A nanobody against a bacterial response regulator

Target, a bacterial response regulator: MSEQPIDQPNDPSLKQPISIVLIEDNPTDAELTIRALRRGRIGNNIQLLQDGAEALDFLFCRGEYTHRSMRNQPKVILLDLKLPRVSGLEVLRELKSDPRTQMIQLWC

Starting nanobody, numbered sequentially along the chain: QVQLQESGGGLVQAGGSLRLSCAASGRTDLIQTVGWFRQAPGKEREFVAAIALSSGSTKYVDSVKGRFTISRDNSKNTVYLEMNSLKPEDTAVYYCGARLGSLAYAYLPERYDYWGQGTQVTVSS

Modelled complex:
Amino acid sequence: MSEQPIDQPNDPSLKQPISIVLIEDNPTDAELTIRALRRGRIGNNIQLLQDGAEALDFLFCRGEYTHRSMRNQPKVILLDLKLPRVSGLEVLRELKSDPRTQMIQLWC
Amino acid sequence: QVQLQESGGGLVQAGGSLRLSCAASGRTDLIQTVGWFRQAPGKEREFVAAIALSSGSTKYVDSVKGRFTISRDNSKNTVYLEMNSLKPEDTAVYYCGARLGSLAYAYLPERYDYWGQGTQVTVSS
Repeated sequence: MSEQPIDQPNDPSLKQPISIVLIEDNPTDAELTIRALRRGRIGNNIQLLQDGAEALDFLFCRGEYTHRSMRNQPKVILLDLKLPRVSGLEVLRELKSDPRTQMIQLWC
Repeated sequence: QVQLQESGGGLVQAGGSLRLSCAASGRTDLIQTVGWFRQAPGKEREFVAAIALSSGSTKYVDSVKGRFTISRDNSKNTVYLEMNSLKPEDTAVYYCGARLGSLAYAYLPERYDYWGQGTQVTVSS
């Protein structure tokens, strides 16, 4: 039995693989991007993260996201480099420096 | 944009109940999380409860667990806070907030994209 109980979602919809992570702090830009992806039928399970630090927590399973598994990563990350607090360049650097995340397709 | 309107506040005796409503209008289809906060005079805005609209998953501050229930009716774009066993310390202006993001960190008011104007709840002893 695993000693990592953080992979126990409360909701069956939380068990679905995330196809796209969108990292965008501006709600208007996030809305436009999500609607464009849905219109093009790209990505049925889009996870929006509006903060670079939260995005790192999500992708590296830290903070409020310790229940996630590093094996449940998106196929594509859409990253806005103009993020407050933790810049998009810092997010990019962390993702490319870790072998568990470095192969994820990243679009800026 | 998104507009939020709270209703259901009022004056109630300790031990009583109120049900607050948060009606959303505008471009609401991408809102993922709605939360209730409260602010008493001279205090910071305090997290009360939040709900993820698609899953129905919830979070509560410890002081209201077992007394308050957050719920949603997605067909009416409305979130409810049913408040039972009210105490004088529950007296505050109650605000609903909405965010495009998930339930994670929903206890932080700065993570909310839209806010209502608030509704007063007063619990008399």

All structures and binding effects described here were predicted by computation, not measured in a laboratory.

The first mutant, with G to A at position 101 and Y to S at position 107, was predicted to be a stronger hit than the starting design and became the parent. In CDR3, A101 rested against target Q50 where glycine had made a backbone hydrogen bond, while S107 gave up tyrosine's hold on target E64. Binder R99 turned from target E54 to Q50, and binder R111 gained a salt bridge to target D51. This rearrangement may have outweighed the loss.

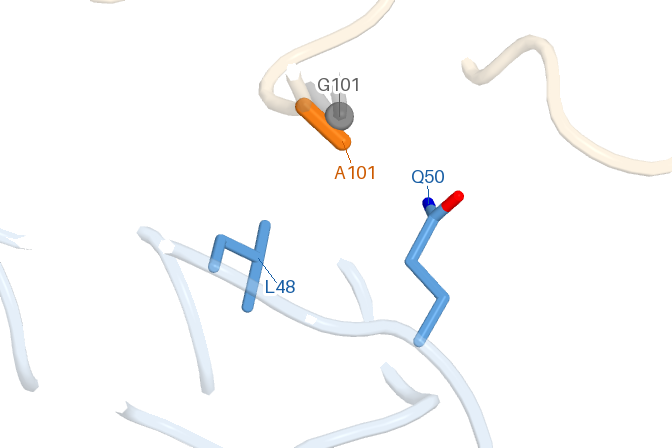
G to A at position 101 beside target L48 and Q50, with the old side chain gray, the new one orange and target residues blue. Here and below, any dashes link polar atoms that lie close in one sampled model; the text counts only contacts that most of the models share.

Once D to N at position 29 and Y to M at position 105 were introduced, the nanobody became a far weaker predicted binder, with no reliable placement. In CDR1, D29 had formed a salt bridge with target R35. Y105 had lain against target E54, E64 and Y65 and hydrogen-bonded to D57. Asparagine lacks the charge, and methionine the ring and hydroxyl, so either could have mattered.

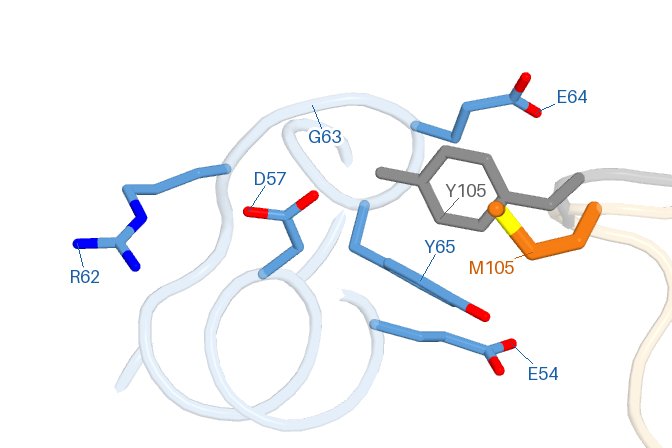
Y to M at position 105, with target E54, D57, E64 and Y65.

T to A at position 58 and R to K at position 99 together favored binding in the prediction, and both were kept. Position 58, in CDR2, stayed clear of the target, and lysine repeated arginine's hydrogen bond to target Q50. These contacts did not explain the gain.

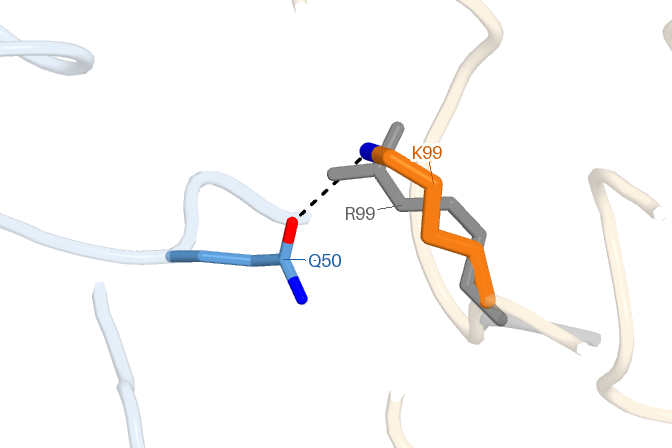
R to K at position 99, with target Q50.

The model suggested that K to N at position 99, A to L at position 101 and R to N at position 111 left affinity far lower, with the binding mode uncertain. All three parent residues had touched target Q50, and R111 had also paired with target D51 and E54. Lost positive charge, or crowding where alanine had fitted against target L48, could have been responsible.

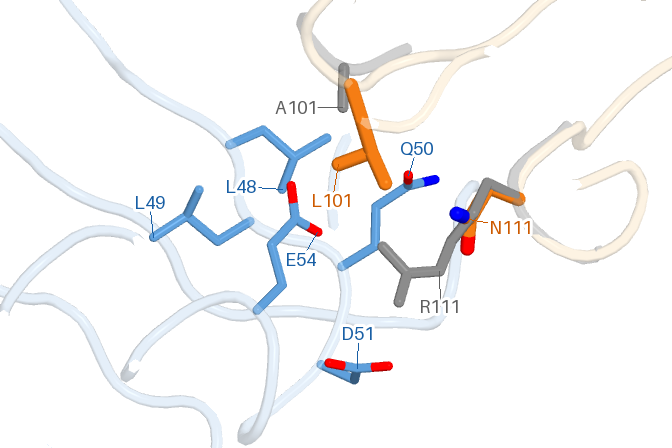
R to N at position 111 and A to L at position 101, overlaid on the parent's pose near target L48, Q50, D51 and E54.

With K to R at position 99 and Y to D at position 105, the binder's hold was predicted to loosen greatly, and no dependable complex emerged. Arginine had already served at position 99, making aspartate the likelier cause: it would replace an aromatic ring with negative charge among the target's acidic E54, D57 and E64.

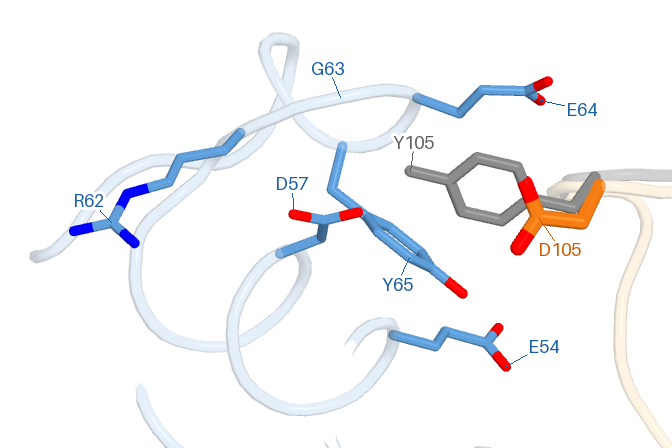
Y to D at position 105, overlaid on the parent's pose near target E54, D57, E64 and Y65.

The mutant with L to W at positions 30 and 100 was a far weaker predicted hit than the parent. W30 still lay against target E31, I34 and R35, adding a hydrogen bond to E31, and W100 still met target P27 and E31. However, the binder shifted and its D29 lost the salt bridge to target R35, suggesting that the larger rings could not be accommodated together in the original position.

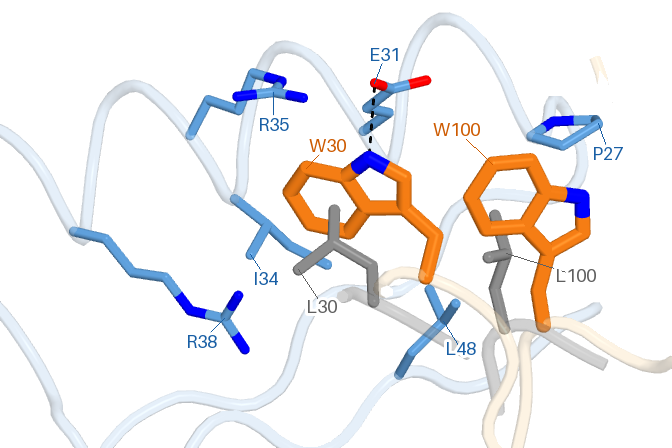
L to W at positions 30 and 100, with target P27, E31, I34 and R35.

After D to Y at position 29 and D to E at position 113, the computed binding became far weaker, and the nanobody could not be placed with confidence. In this parent, D29 bridged target R35 and R38, which neutral tyrosine could not do by charge. D113, in CDR3, had rested on target P27, where a longer side chain might have fitted poorly.

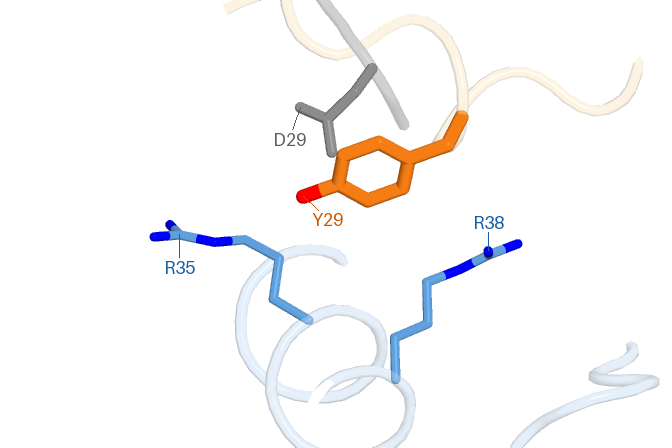
D to Y at position 29, with target R35 and R38.

Y to L at position 105 and Y to R at position 114 strongly disfavored predicted binding and left the interface unresolved. Leucine could not supply Y105's hydrogen bond to target D57, and the other swap removed a tyrosine bonded to target E31. Like methionine and aspartate, leucine had accompanied a large loss, implicating the tyrosine at 105, although it was never changed alone.

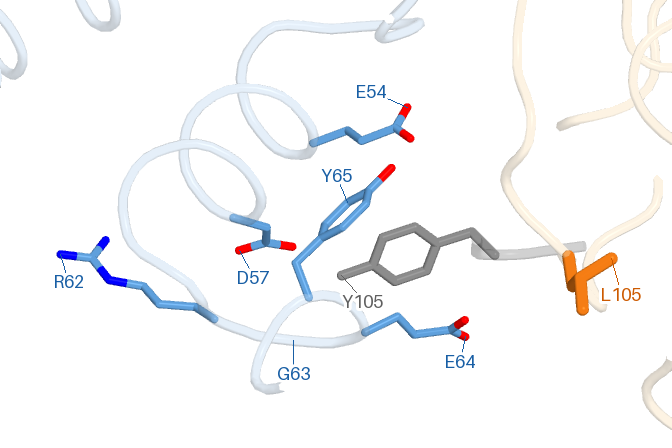
Y to L at position 105, overlaid on the parent's pose near target E54, D57, E64 and Y65.

The model put affinity far lower with S to T at position 102 and A to T at position 104, and offered no trustworthy arrangement. S102 had only grazed target Q47 and Y65, while A104 had sat against Y65. Threonine's branched side chain may have crowded the target or bent CDR3.

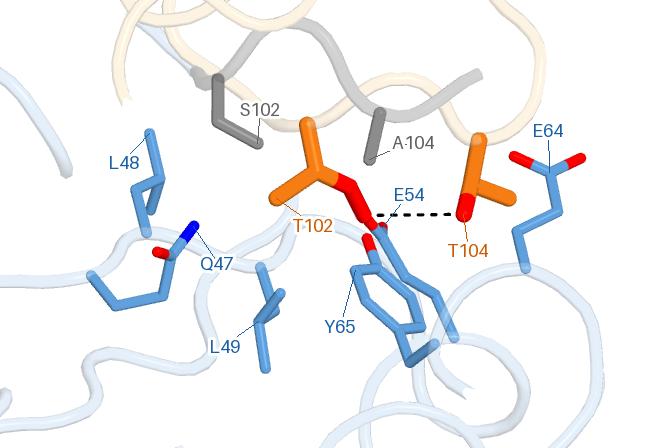
S to T at position 102 and A to T at position 104, with target Q47, L48 and Y65.

Given D to E at position 29, R to L at position 111 and D to E at position 113, the hold was expected to loosen sharply. The nanobody bound differently: E29 left the target, L111 met target T33 and L37, and E113 paired with target R39. These contacts apparently could not replace the salt bridges of binder D29 and R111.

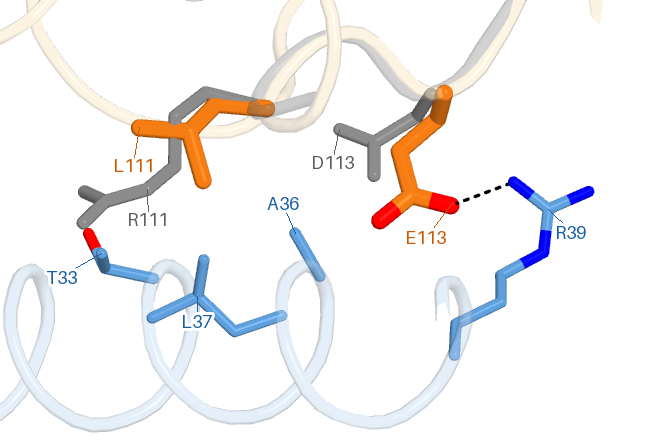
R to L at position 111 and D to E at position 113, with the parent overlaid on the new pose near target T33, L37 and R39.

The mutant with L to S at position 100, S to G at position 102 and Y to F at position 114 was predicted to be a much weaker hit, with no convincing bound structure. Serine offered little to cover target P27 and E31 as leucine had, phenylalanine lacked the hydroxyl for bonding to E31, and glycine may have loosened the loop.

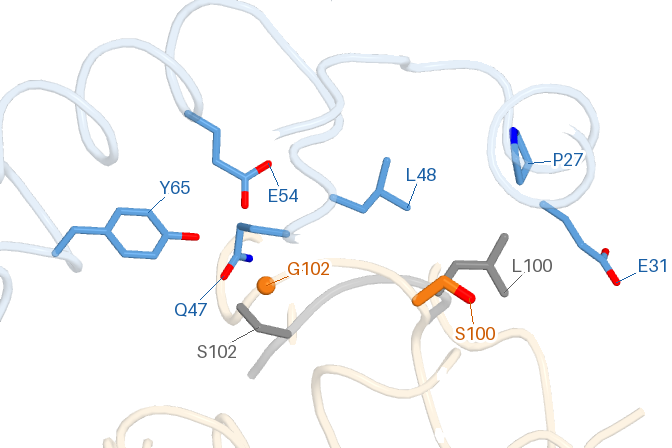
S to G at position 102 and L to S at position 100, with target P27, E31, Q47 and Y65.

Once I to L at position 31, S to D at position 55 and R to K at position 111 were introduced, the nanobody became a tighter predicted binder and the new parent. Positions 31 and 55 made no lasting contact before or after. K111 preserved arginine's contacts with target Q50, D51 and E54, and binder R27 gained a salt bridge to target E31. No single swap could be credited.

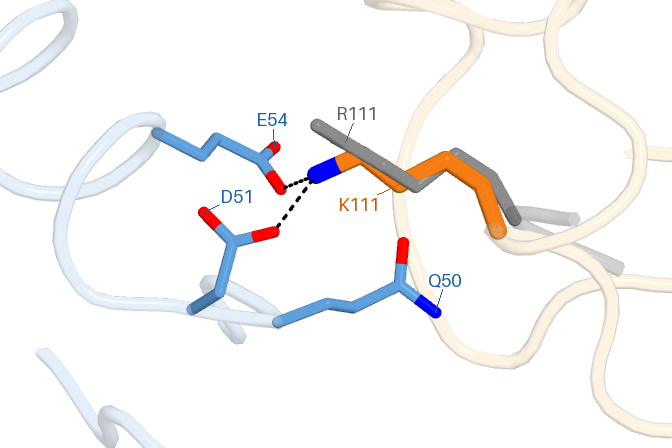
R to K at position 111, with target Q50, D51 and E54.

L to G at position 30 and Y to F at position 114 disfavored binding in the model. Glycine abandoned leucine's contacts with target E31, I34 and R35. Since Y114 only brushed the target in this parent, and F114 stayed clear, the missing leucine was the more plausible cause.

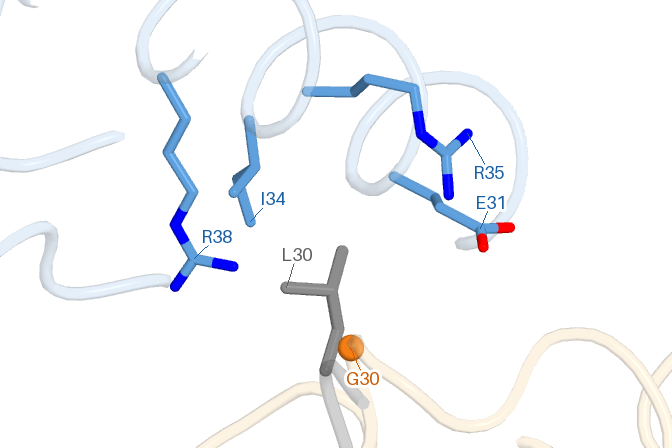
L to G at position 30, with target E31, I34 and R35.

The model suggested that R to T at position 27, K to R at position 99 and L to F at position 100 left affinity about where it was, and the parent was retained. T27 touched target E31 without arginine's salt bridge, but also removed a positive charge near target R35. R99 only skimmed target Q50, F100 still covered target P27, and binder L30 lost touch with target I34. Gains and losses may have cancelled.

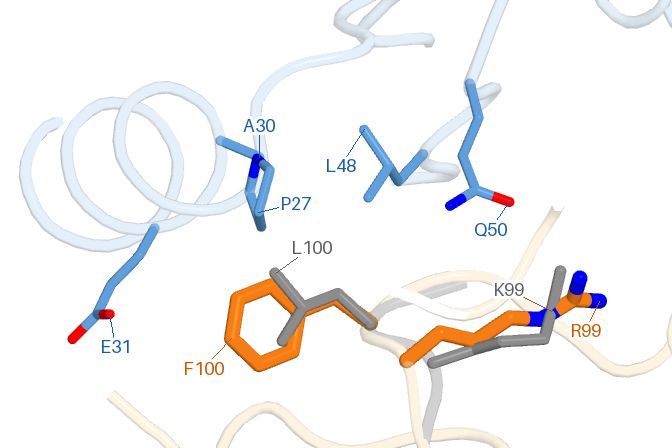
L to F at position 100 and K to R at position 99, with target P27 and Q50.

With D to Y at position 29, L to Q at position 30 and D to H at position 113, the predicted hold loosened. Y29 reduced the salt bridge with target R35 to a hydrogen bond, and Q30 lost contact with R35. Q30 and H113 bonded to the target backbone at E31 and D25, respectively, but this seemingly did not repay the lost charge pairing and nonpolar contact.

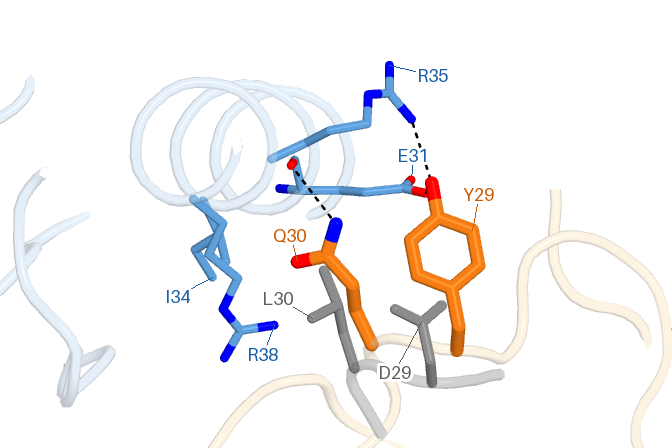
L to Q at position 30 and D to Y at position 29, with target E31, I34, R35 and R38.

The mutant with L to I at position 30 and L to F at position 100 was a far weaker predicted hit than the parent. F100 reached beyond target P27 to A30 and L48, but I30 kept only target E31, losing I34 and R35. Phenylalanine had been tolerated in another combination, so isoleucine's different branching was the likelier problem.

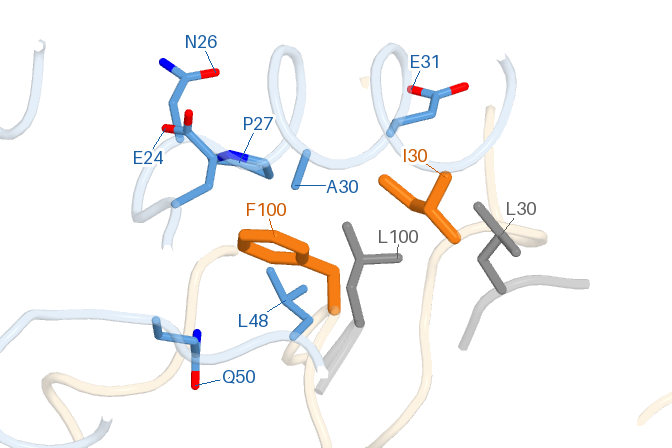
L to F at position 100 and L to I at position 30, with target P27, A30, E31 and L48.

The best design carried L31, D55, A58, K99, A101, S107 and K111. It was predicted to bind far better than the starting nanobody, with moderate confidence in its interface.

Final nanobody: QVQLQESGGGLVQAGGSLRLSCAASGRTDLLQTVGWFRQAPGKEREFVAAIALSDGSAKYVDSVKGRFTISRDNSKNTVYLEMNSLKPEDTAVYYCGAKLASLAYASLPEKYDYWGQGTQVTVSS

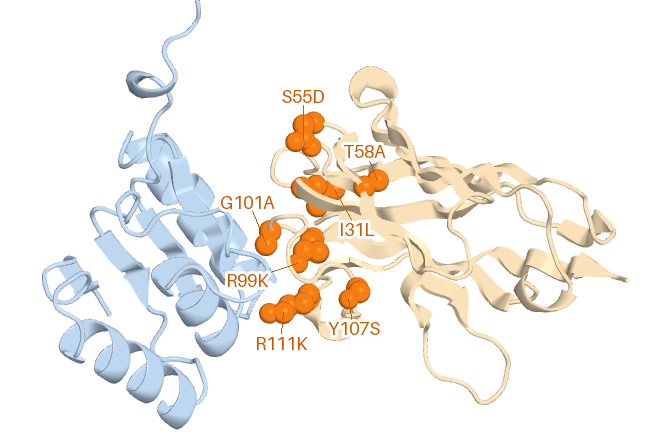
The final complex, with the target pale blue, the binder pale orange and side chains that differ from the start as orange spheres.

For this target, the predictions favored a tyrosine at binder position 105 among target E54, D57, E64 and Y65, and a positive side chain at 111 facing target D51 and E54. They favored aspartate at 29 opposite target R35, and leucine at 30 against the helix bearing E31 and I34. Target Q50 suited lysine at 99 and a small alanine at 101, while target P27 suited leucine at 100, or possibly phenylalanine, with aspartate at 113. Although swaps were never tested singly, the results argued against replacing Y105 or L30, neutralizing 29 or 111, placing tryptophans at both 30 and 100, or enlarging 102 and 104 together.